# A nanobody against a PepSY-like domain protein

The target is a beta-lactamase-inhibitor-like PepSY-like domain-containing protein, possibly just one domain of it.

Target sequence: MKKIILSAAFLAFAGMTAVNASEVKSPVAITVKQDSTTKTPVELKDLPEAVKTTLQSEPVKAWTPTAASLVTNADKTQYYEIEVKKDAETAAIKIGVDGKIIQ

Starting nanobody: QVQLQESGGGLVQAGGSLRLSCAASGNTFNIDAMGWYRQAPGKEREFVASIVNDRSTDYADSVKGRFTISRDNAKNTVYLQMNSLKPEDTAVYYCAVRARDPRNPGILYFYWGQGTQVTVSS

Here is the predicted structure of the unmutated complex.
């Protein structure tokens, strides 16, 4: 059960208002963890409508999207990583396939 | 994760003043911006004021000259001093925080408070 960040208010209200997990590894064994996280470039026009809506809502709408990638984690959960720009500042925002900003 | 606790809202007559506070707790080390938004009944949430890195402030045109945002980094607390209040300022005021991922600072996170009611009577 994870904290639901009431982060993206969209149009009217903070209805607002995660996936994670790293397994603790044994210190006495060398464990090679195969990286199965993938990132695939996605054109901005191909983003889901829920993600596009979040990009047009406070507080994200102050930023201009410049690129996007679909990230698929080892457990098959997915999110979009959106590169953004505001004035001279660049950054990235993680947005779930349902349009919720990931914390 | 960041948790936000707002206080200072209430009922005040037009021309009066209120001071809102919002204390941040949790993983607050990487907070780089704090601010205020408001939402009046039947309207969309709108920007009010922000402060970035304790130096760069920004205000909505409707509040310039009347509202002042400030920040106490030792307390991870942002304040909104609201003077010369008008009935049009009546709204729920939400604290907002922007933080950066500690391992990948290019990644932004956004957090909201639960809101505090400000009512300005004429």
């Amino acid at each position: 059960m994870k904290k639901i960040i009431l982060s993206a208010a969209f149009l009217a209200f903070a209805g607002m208002t995660a996936v994670n997990a790293s397994e603790v590894k044994s210190p006495v064994a060398i464990t090679v963890k195969q990286d199965s996280t993938t990132k695939t470039p996605v054109e901005l026009k191909d983003l889901p409508e829920a993600v596009k809506t979040t990009l047009q809502s406070e507080p994200v709408k102050a930023w201009t999207p410049t690129a996007a990638s679909l990230v698929t984690n080892a457990d098959k959960t997915q999110y979009y990583e959106i590169e953004v720009k505001k004035d001279a500042e660049t950054a990235a925002i993680k947005i779930g396939v349902d349009g919720k900003i990931i914390q | 994760q960041v948790q936000l606790q707002e206080s200072g809202g209430g009922l005040v007559q037009a021309g009066g003043s209120l001071r809102l506070s919002c204390a941040a707790s949790g993983n607050t080390f990487n907070i780089d911006a704090m601010g205020w938004y408001r939402q009046a009944p039947g309207k969309e949430r709108e920007f009010v004021a922000s402060i970035v890195n304790d130096r760069s402030t920004d205000y909505a045109d409707s509040v310039k000259g009347r509202f002042t945002i400030s920040r106490d980094n030792a307390k991870n607390t942002v304040y909104l001093q609201m003077n010369s209040l008008k009935p049009e300022d009546t709204a729920v005021y939400y604290c907002a925080v922007r933080a950066r991922d500690p391992r990948n600072p290019g990644i932004l996170y956004f957090y909201w408070g639960q809101g505090t009611q400000v009512t300005v009577s004429s």

The starting design binds mainly through CDR3. Its G106 and L108 form backbone hydrogen bonds with target A92, F110 rests against target P59, I93 and I101, and two arginines pair with target E89. Framework residues Y37 and W112 touch target E58 and P59, respectively.

All structures and binding effects here are computed, and none has been tested experimentally. Numbering is sequential along each chain, and residues are the nanobody's unless marked as the target's. Each mutant is compared with the template, the best design so far, which changes only where stated.

## CDR3 and the target's C-terminal end

R100 forms a salt bridge with target E89, and Y109 lies against target I102 and Q103. What does R100N/Y109L do?

Result: Predicted affinity decreases sharply, and no reliable pose emerges. Asparagine is too short and neutral to replace the salt bridge, a plausible cause, though Y109L may contribute.

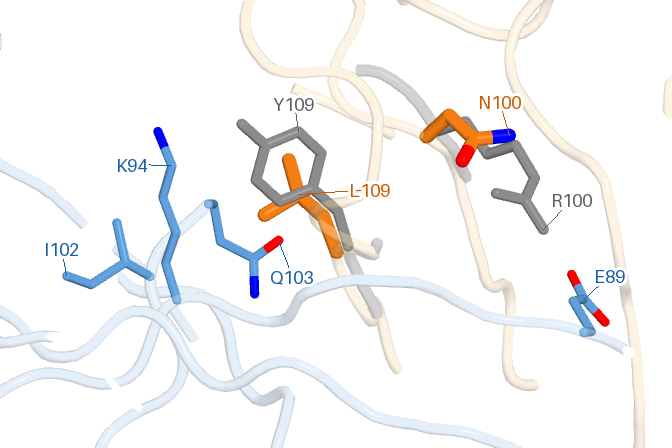
R100N/Y109L overlaid on the template's pose near target E89, I102 and Q103, with old side chains gray, new ones orange and target residues blue. Dashes in these pictures mark polar contacts in a single prediction; the text goes by what most predictions agree on, which may be fewer bonds.

D32 sits near the like-charged target E89, while F110 contacts target P59, I93 and I101 and hydrogen-bonds to target Q103 through its backbone. How does D32F/F110Y fare?

Result: It is a far poorer predicted binder, with no dependable pose. A hydroxyl may suit the nonpolar patch badly, or a ring at 32 its charged surroundings.

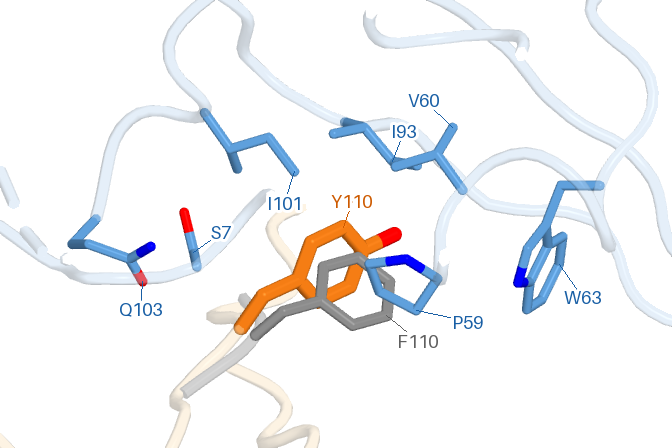
F110Y overlaid on the template's pose among target P59, I93 and I101.

Y109 touches target I102 and Q103, and Y111 also touches target Q103. What follows from Y109D/Y111H?

Result: The pair is predicted to weaken binding. The pose shifts, D109 keeps only target Q103, and H111 merely grazes it. Smaller, more polar side chains probably cover this end less well.

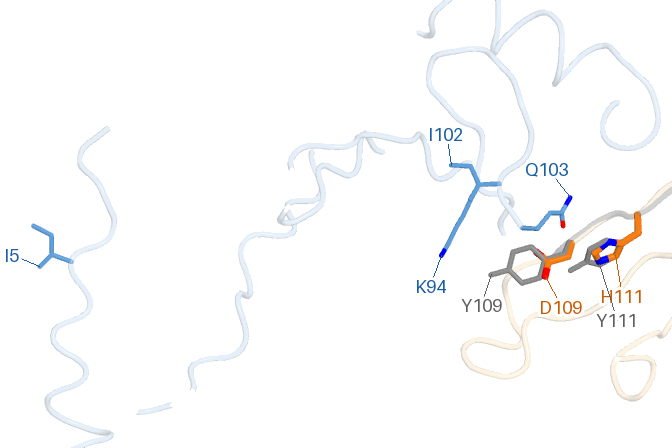
Y109D/Y111H beside target I102 and Q103.

R98 pairs with target E89 but lies near the positive target K86. What if it changes along with Y109, still against target I102 and Q103, in R98F/Y109V?

Result: Predicted affinity increases, and this mutant becomes the template. In a shifted pose, F98 packs against target P59, V60 and I93, while V109 retains target Q103. D32 leaves target E89, gaining a salt bridge with target K86 and a hydrogen bond to target W63. New nonpolar packing and better charge pairing likely outweigh the lost contacts, though neither edit is tested alone.

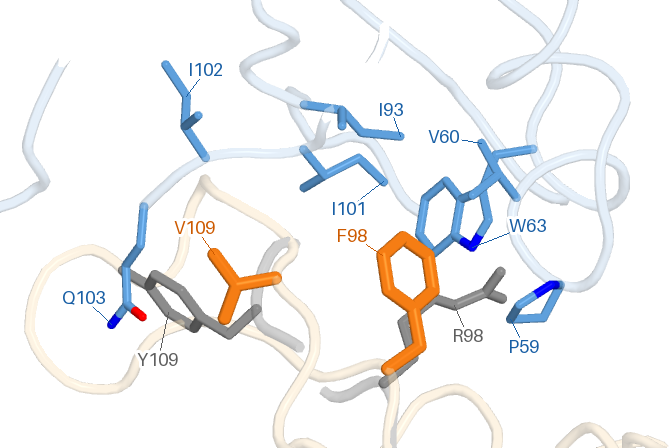
R98F/Y109V with target P59, V60, I93 and Q103.

## CDR2 and the rim of the interface

D58 now lies against another acid, target E58, whereas R103 has no lasting contact. What is the effect of D58N/R103E?

Result: It is predicted to strengthen binding, and both edits are kept. N58 hydrogen-bonds to target E58, and E103 stays clear of the target. Trading repulsion for a hydrogen bond at nearly equal size is the likeliest explanation.

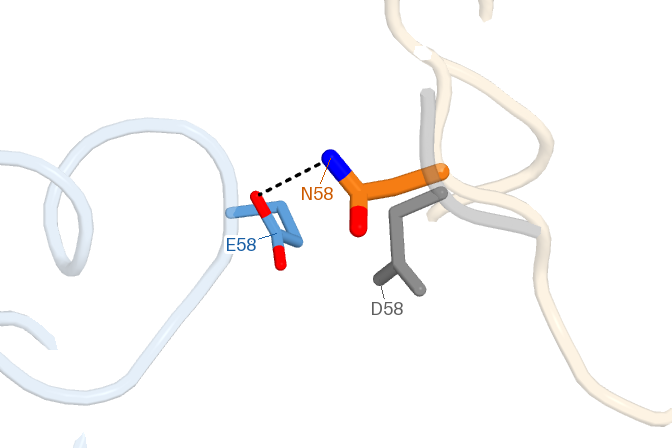
D58N beside target E58.

Neither N30 in CDR1 nor V52 in CDR2 touches the target consistently. Does N30G/V52S matter?

Result: This mutant is a better predicted binder and becomes the template. Neither new residue makes a steady contact, so the contacts do not explain the gain.

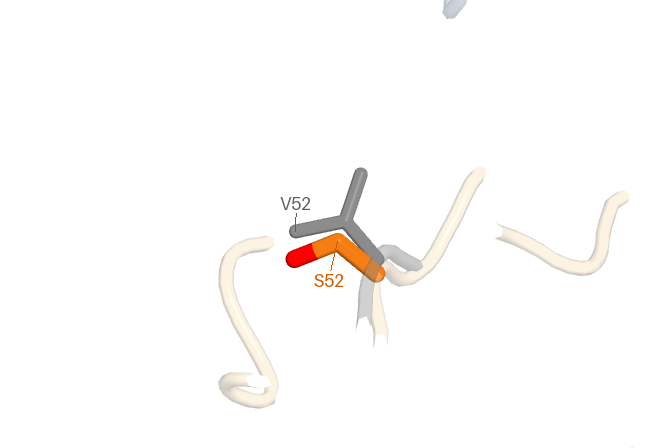
V52S, with no target residue close enough to draw.

## The surface around target P59, W63 and E89

D32 engages target W63 and K86, and F98 covers target P59 and V60. What happens with D32T/F98Y?

Result: The edits are predicted to be highly damaging. The pose moves, leaving T32 just brushing target E89 and Y98 just brushing target W63 and K86. Threonine cannot form the salt bridge, and tyrosine's hydroxyl may be hard to bury on the nonpolar patch.

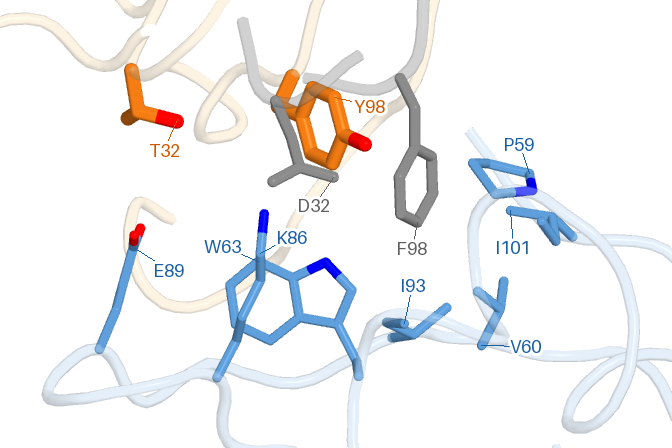
D32T/F98Y with target P59, V60, W63, K86 and E89.

R100 binds target E89 and the backbone of target T90, while F110 contacts target P59, I101 and Q103. How does R100W/F110V compare?

Result: Predicted affinity decreases. W100 settles against target W63 and A91, and V110 keeps only target I101. The new packing apparently cannot repay the lost salt bridge, hydrogen bonds and reach.

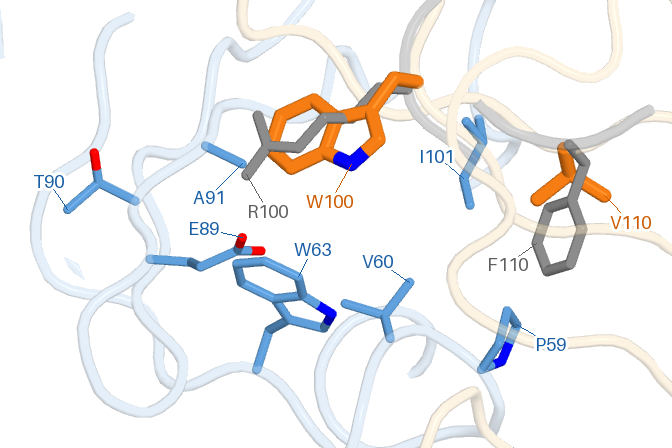
R100W/F110V near target P59, W63, E89, A91 and I101.

F98 rests on target P59 and V60, and R100 holds target E89 and T90. What does F98R/R100Q do?

Result: It is predicted to weaken binding greatly. The nanobody docks differently, with R98 pairing with target E81 and touching target F13 and A92, and Q100 hardly reaching target Q103. Removing a nonpolar anchor and a salt bridge together probably undoes the template's pose.

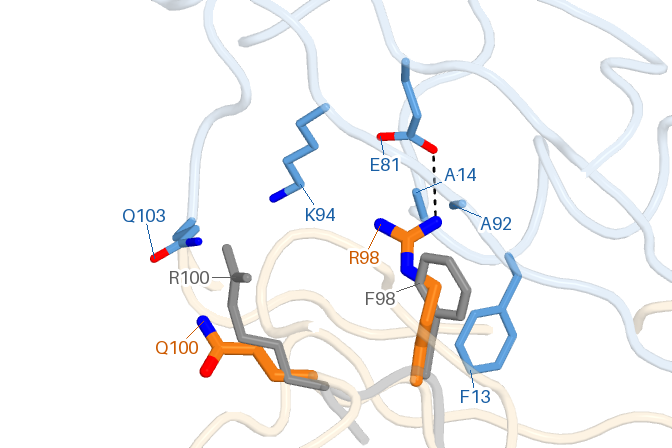
F98R/R100Q with target F13, E81, A92 and Q103.

D32 binds target W63 and K86, and F110 spans target P59 and I101. What is expected of D32E/F110R?

Result: It is a much poorer predicted binder. The pose shifts, E32 has no stable partner, and R110 hydrogen-bonds to target T90, away from the nonpolar patch where its charge would be costly to bury.

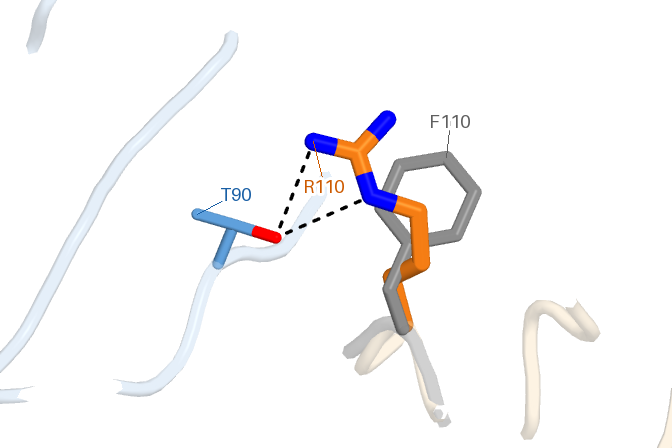
F110R beside target T90.

With the same two residues and their contacts at stake, how does D32E/F110L fare?

Result: It is predicted to be tolerated, without displacing the template. L110 keeps target P59 and I101. E32 touches target W63 but loses the salt bridge and approaches target E89, so that bridge appears dispensable here. This mutant differs from the previous one only at 110, which ties that large loss to arginine in place of leucine.

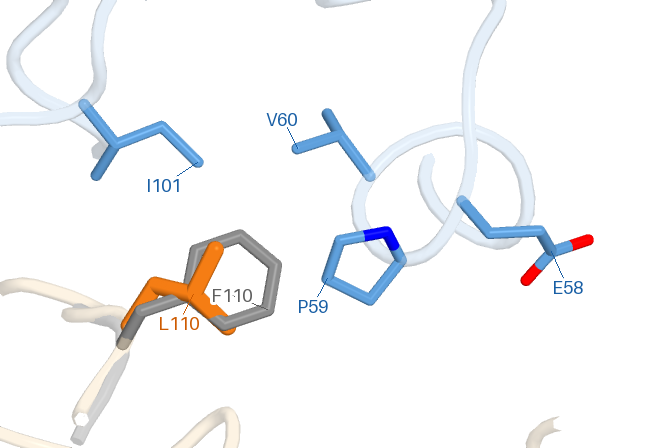
F110L against target P59 and I101.

## The surrounding loops and the strand at target A92

S52 and R55 in CDR2 have no regular partners on the target. What does S52T/R55G change?

Result: Predicted affinity is about the same. T52 and G55 also stay off the target, which may explain the indifference.

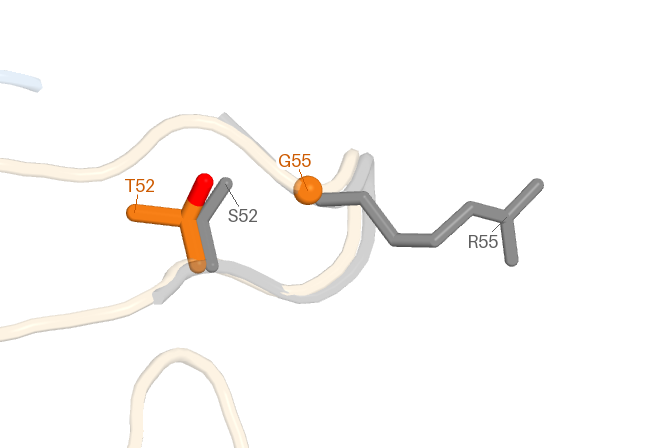
S52T/R55G, with no target residue near enough to show.

D32 contacts target W63 and K86, while N104 makes no steady contact. What comes of D32Y/N104Q?

Result: The pair is predicted to be damaging. Y32 packs against target W63 and hydrogen-bonds to target E89, and Q104 hydrogen-bonds to target K94. Since E32 also gives up target K86 at little apparent cost, the ring's bulk or Q104 may matter more than the lost bridge.

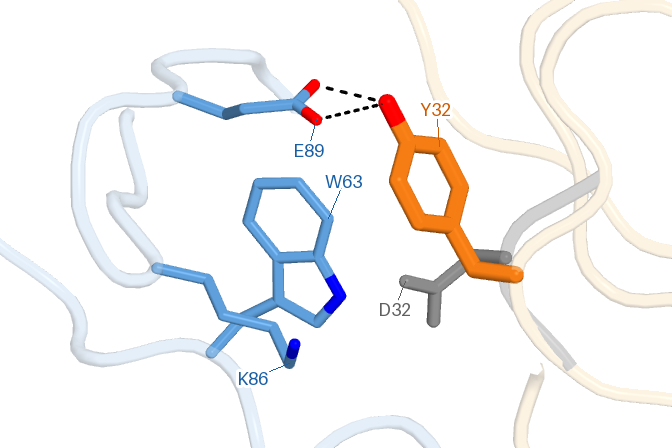
D32Y with target W63, K86 and E89.

S56 lies off the interface, and F110 contacts target P59, I101 and Q103. How does S56I/F110L compare?

Result: Predicted binding is essentially unchanged. I56 finds no partner, and L110 again covers target P59 and I101, while F98 picks up target I93. Position 110 seems to need nonpolar reach more than an aromatic ring.

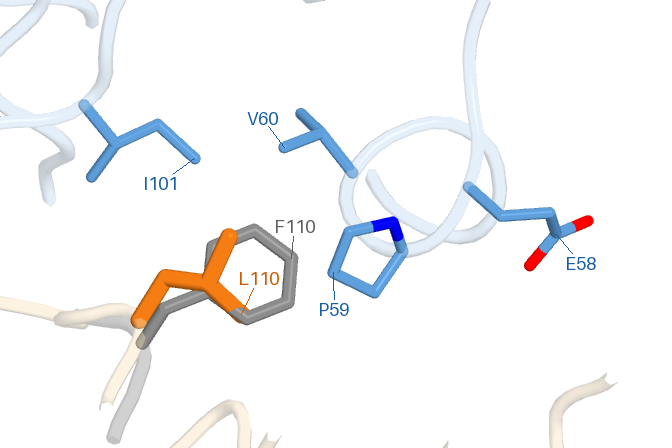
F110L near target P59, V60 and I101.

I107 lies against target A92 and K94. L108 contacts target W63, A91 and I93 and pairs its backbone with target A92. What is the effect of I107V/L108S?

Result: Predicted affinity falls steeply, and no trustworthy pose remains. Small, polar serine in place of a well-packed leucine is the more drastic edit and the likelier cause, although both remove nonpolar surface.

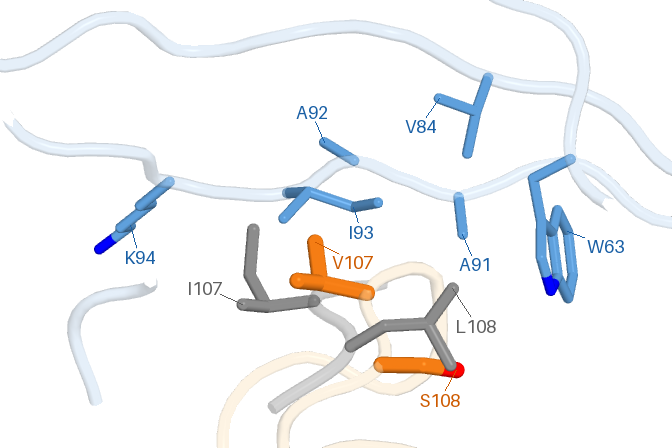
I107V/L108S overlaid on the template's pose near target W63, A91, I93 and K94.

N104 has no lasting partner, and G106 bonds to target A92 backbone to backbone. What does N104K/G106R do?

Result: It is predicted to be tolerated, with no clear gain. R106 preserves the backbone bond and adds salt bridges to target E81 and E83, while K104 approaches the like-charged target K94. The effects may cancel, or these bridges may be worth little.

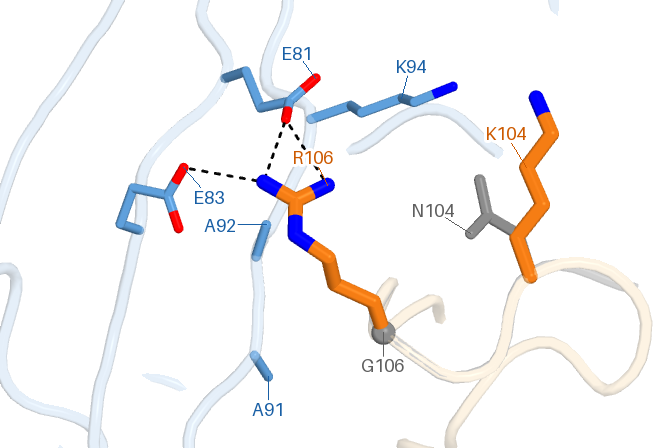
N104K/G106R with target E81, E83, A92 and K94.

N58 hydrogen-bonds to target E58, and F98 sits on target P59 and V60. What happens with N58L/F98V?

Result: This mutant is a far poorer predicted binder. The pose shifts, L58 loses contact, and V98 only skims target W63. D32 leaves target W63 and K86 and returns near target E89. Leucine cannot supply the hydrogen bond, and valine is probably too short for the patch.

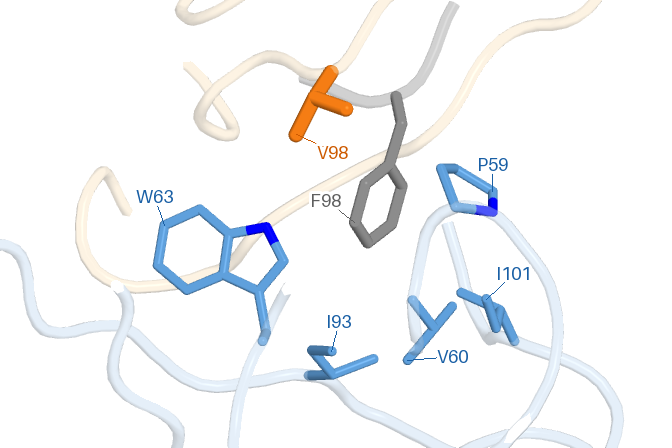
F98V near target P59, V60 and W63.

## What the target wants

The best design carries N30G/V52S/D58N/R98F/R103E/Y109V. It is a far better predicted binder than the start, with a confidently modelled interface.

Final nanobody: QVQLQESGGGLVQAGGSLRLSCAASGNTFGIDAMGWYRQAPGKEREFVASISNDRSTNYADSVKGRFTISRDNAKNTVYLQMNSLKPEDTAVYYCAVFARDPENPGILVFYWGQGTQVTVSS

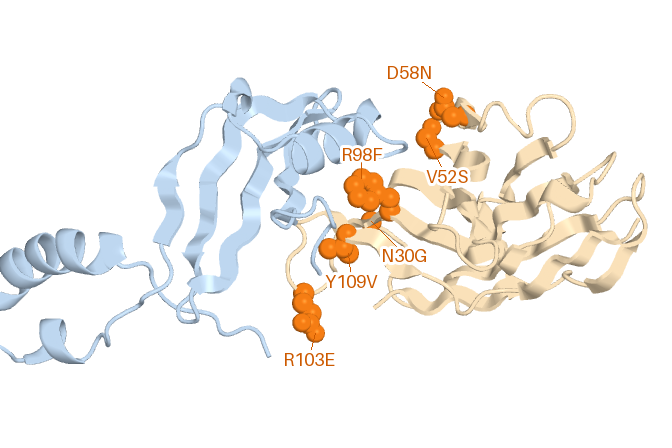
The final complex, with the target pale blue, the nanobody pale orange and side chains differing from the start as orange spheres.

The predictions favor a nonpolar center: F98 on target P59 and V60, phenylalanine or leucine at 110 on target P59 and I101, and L108 on target W63, A91 and I93, with the backbones of 106 and 108 bonded to target A92.

Around it, they favor R100 opposite target E89, a neutral hydrogen-bond donor such as N58 opposite target E58, and an acid at 32 beside target W63. Valine suffices at 109, while positions 55, 56 and 106 appear accommodating.

Because the edits come in pairs, most individual preferences are inferences. The models argue against charge or a hydroxyl at 98 and 110, shortening the central side chains, losing R100, a bulky ring at 32, and placing an acid against target E58.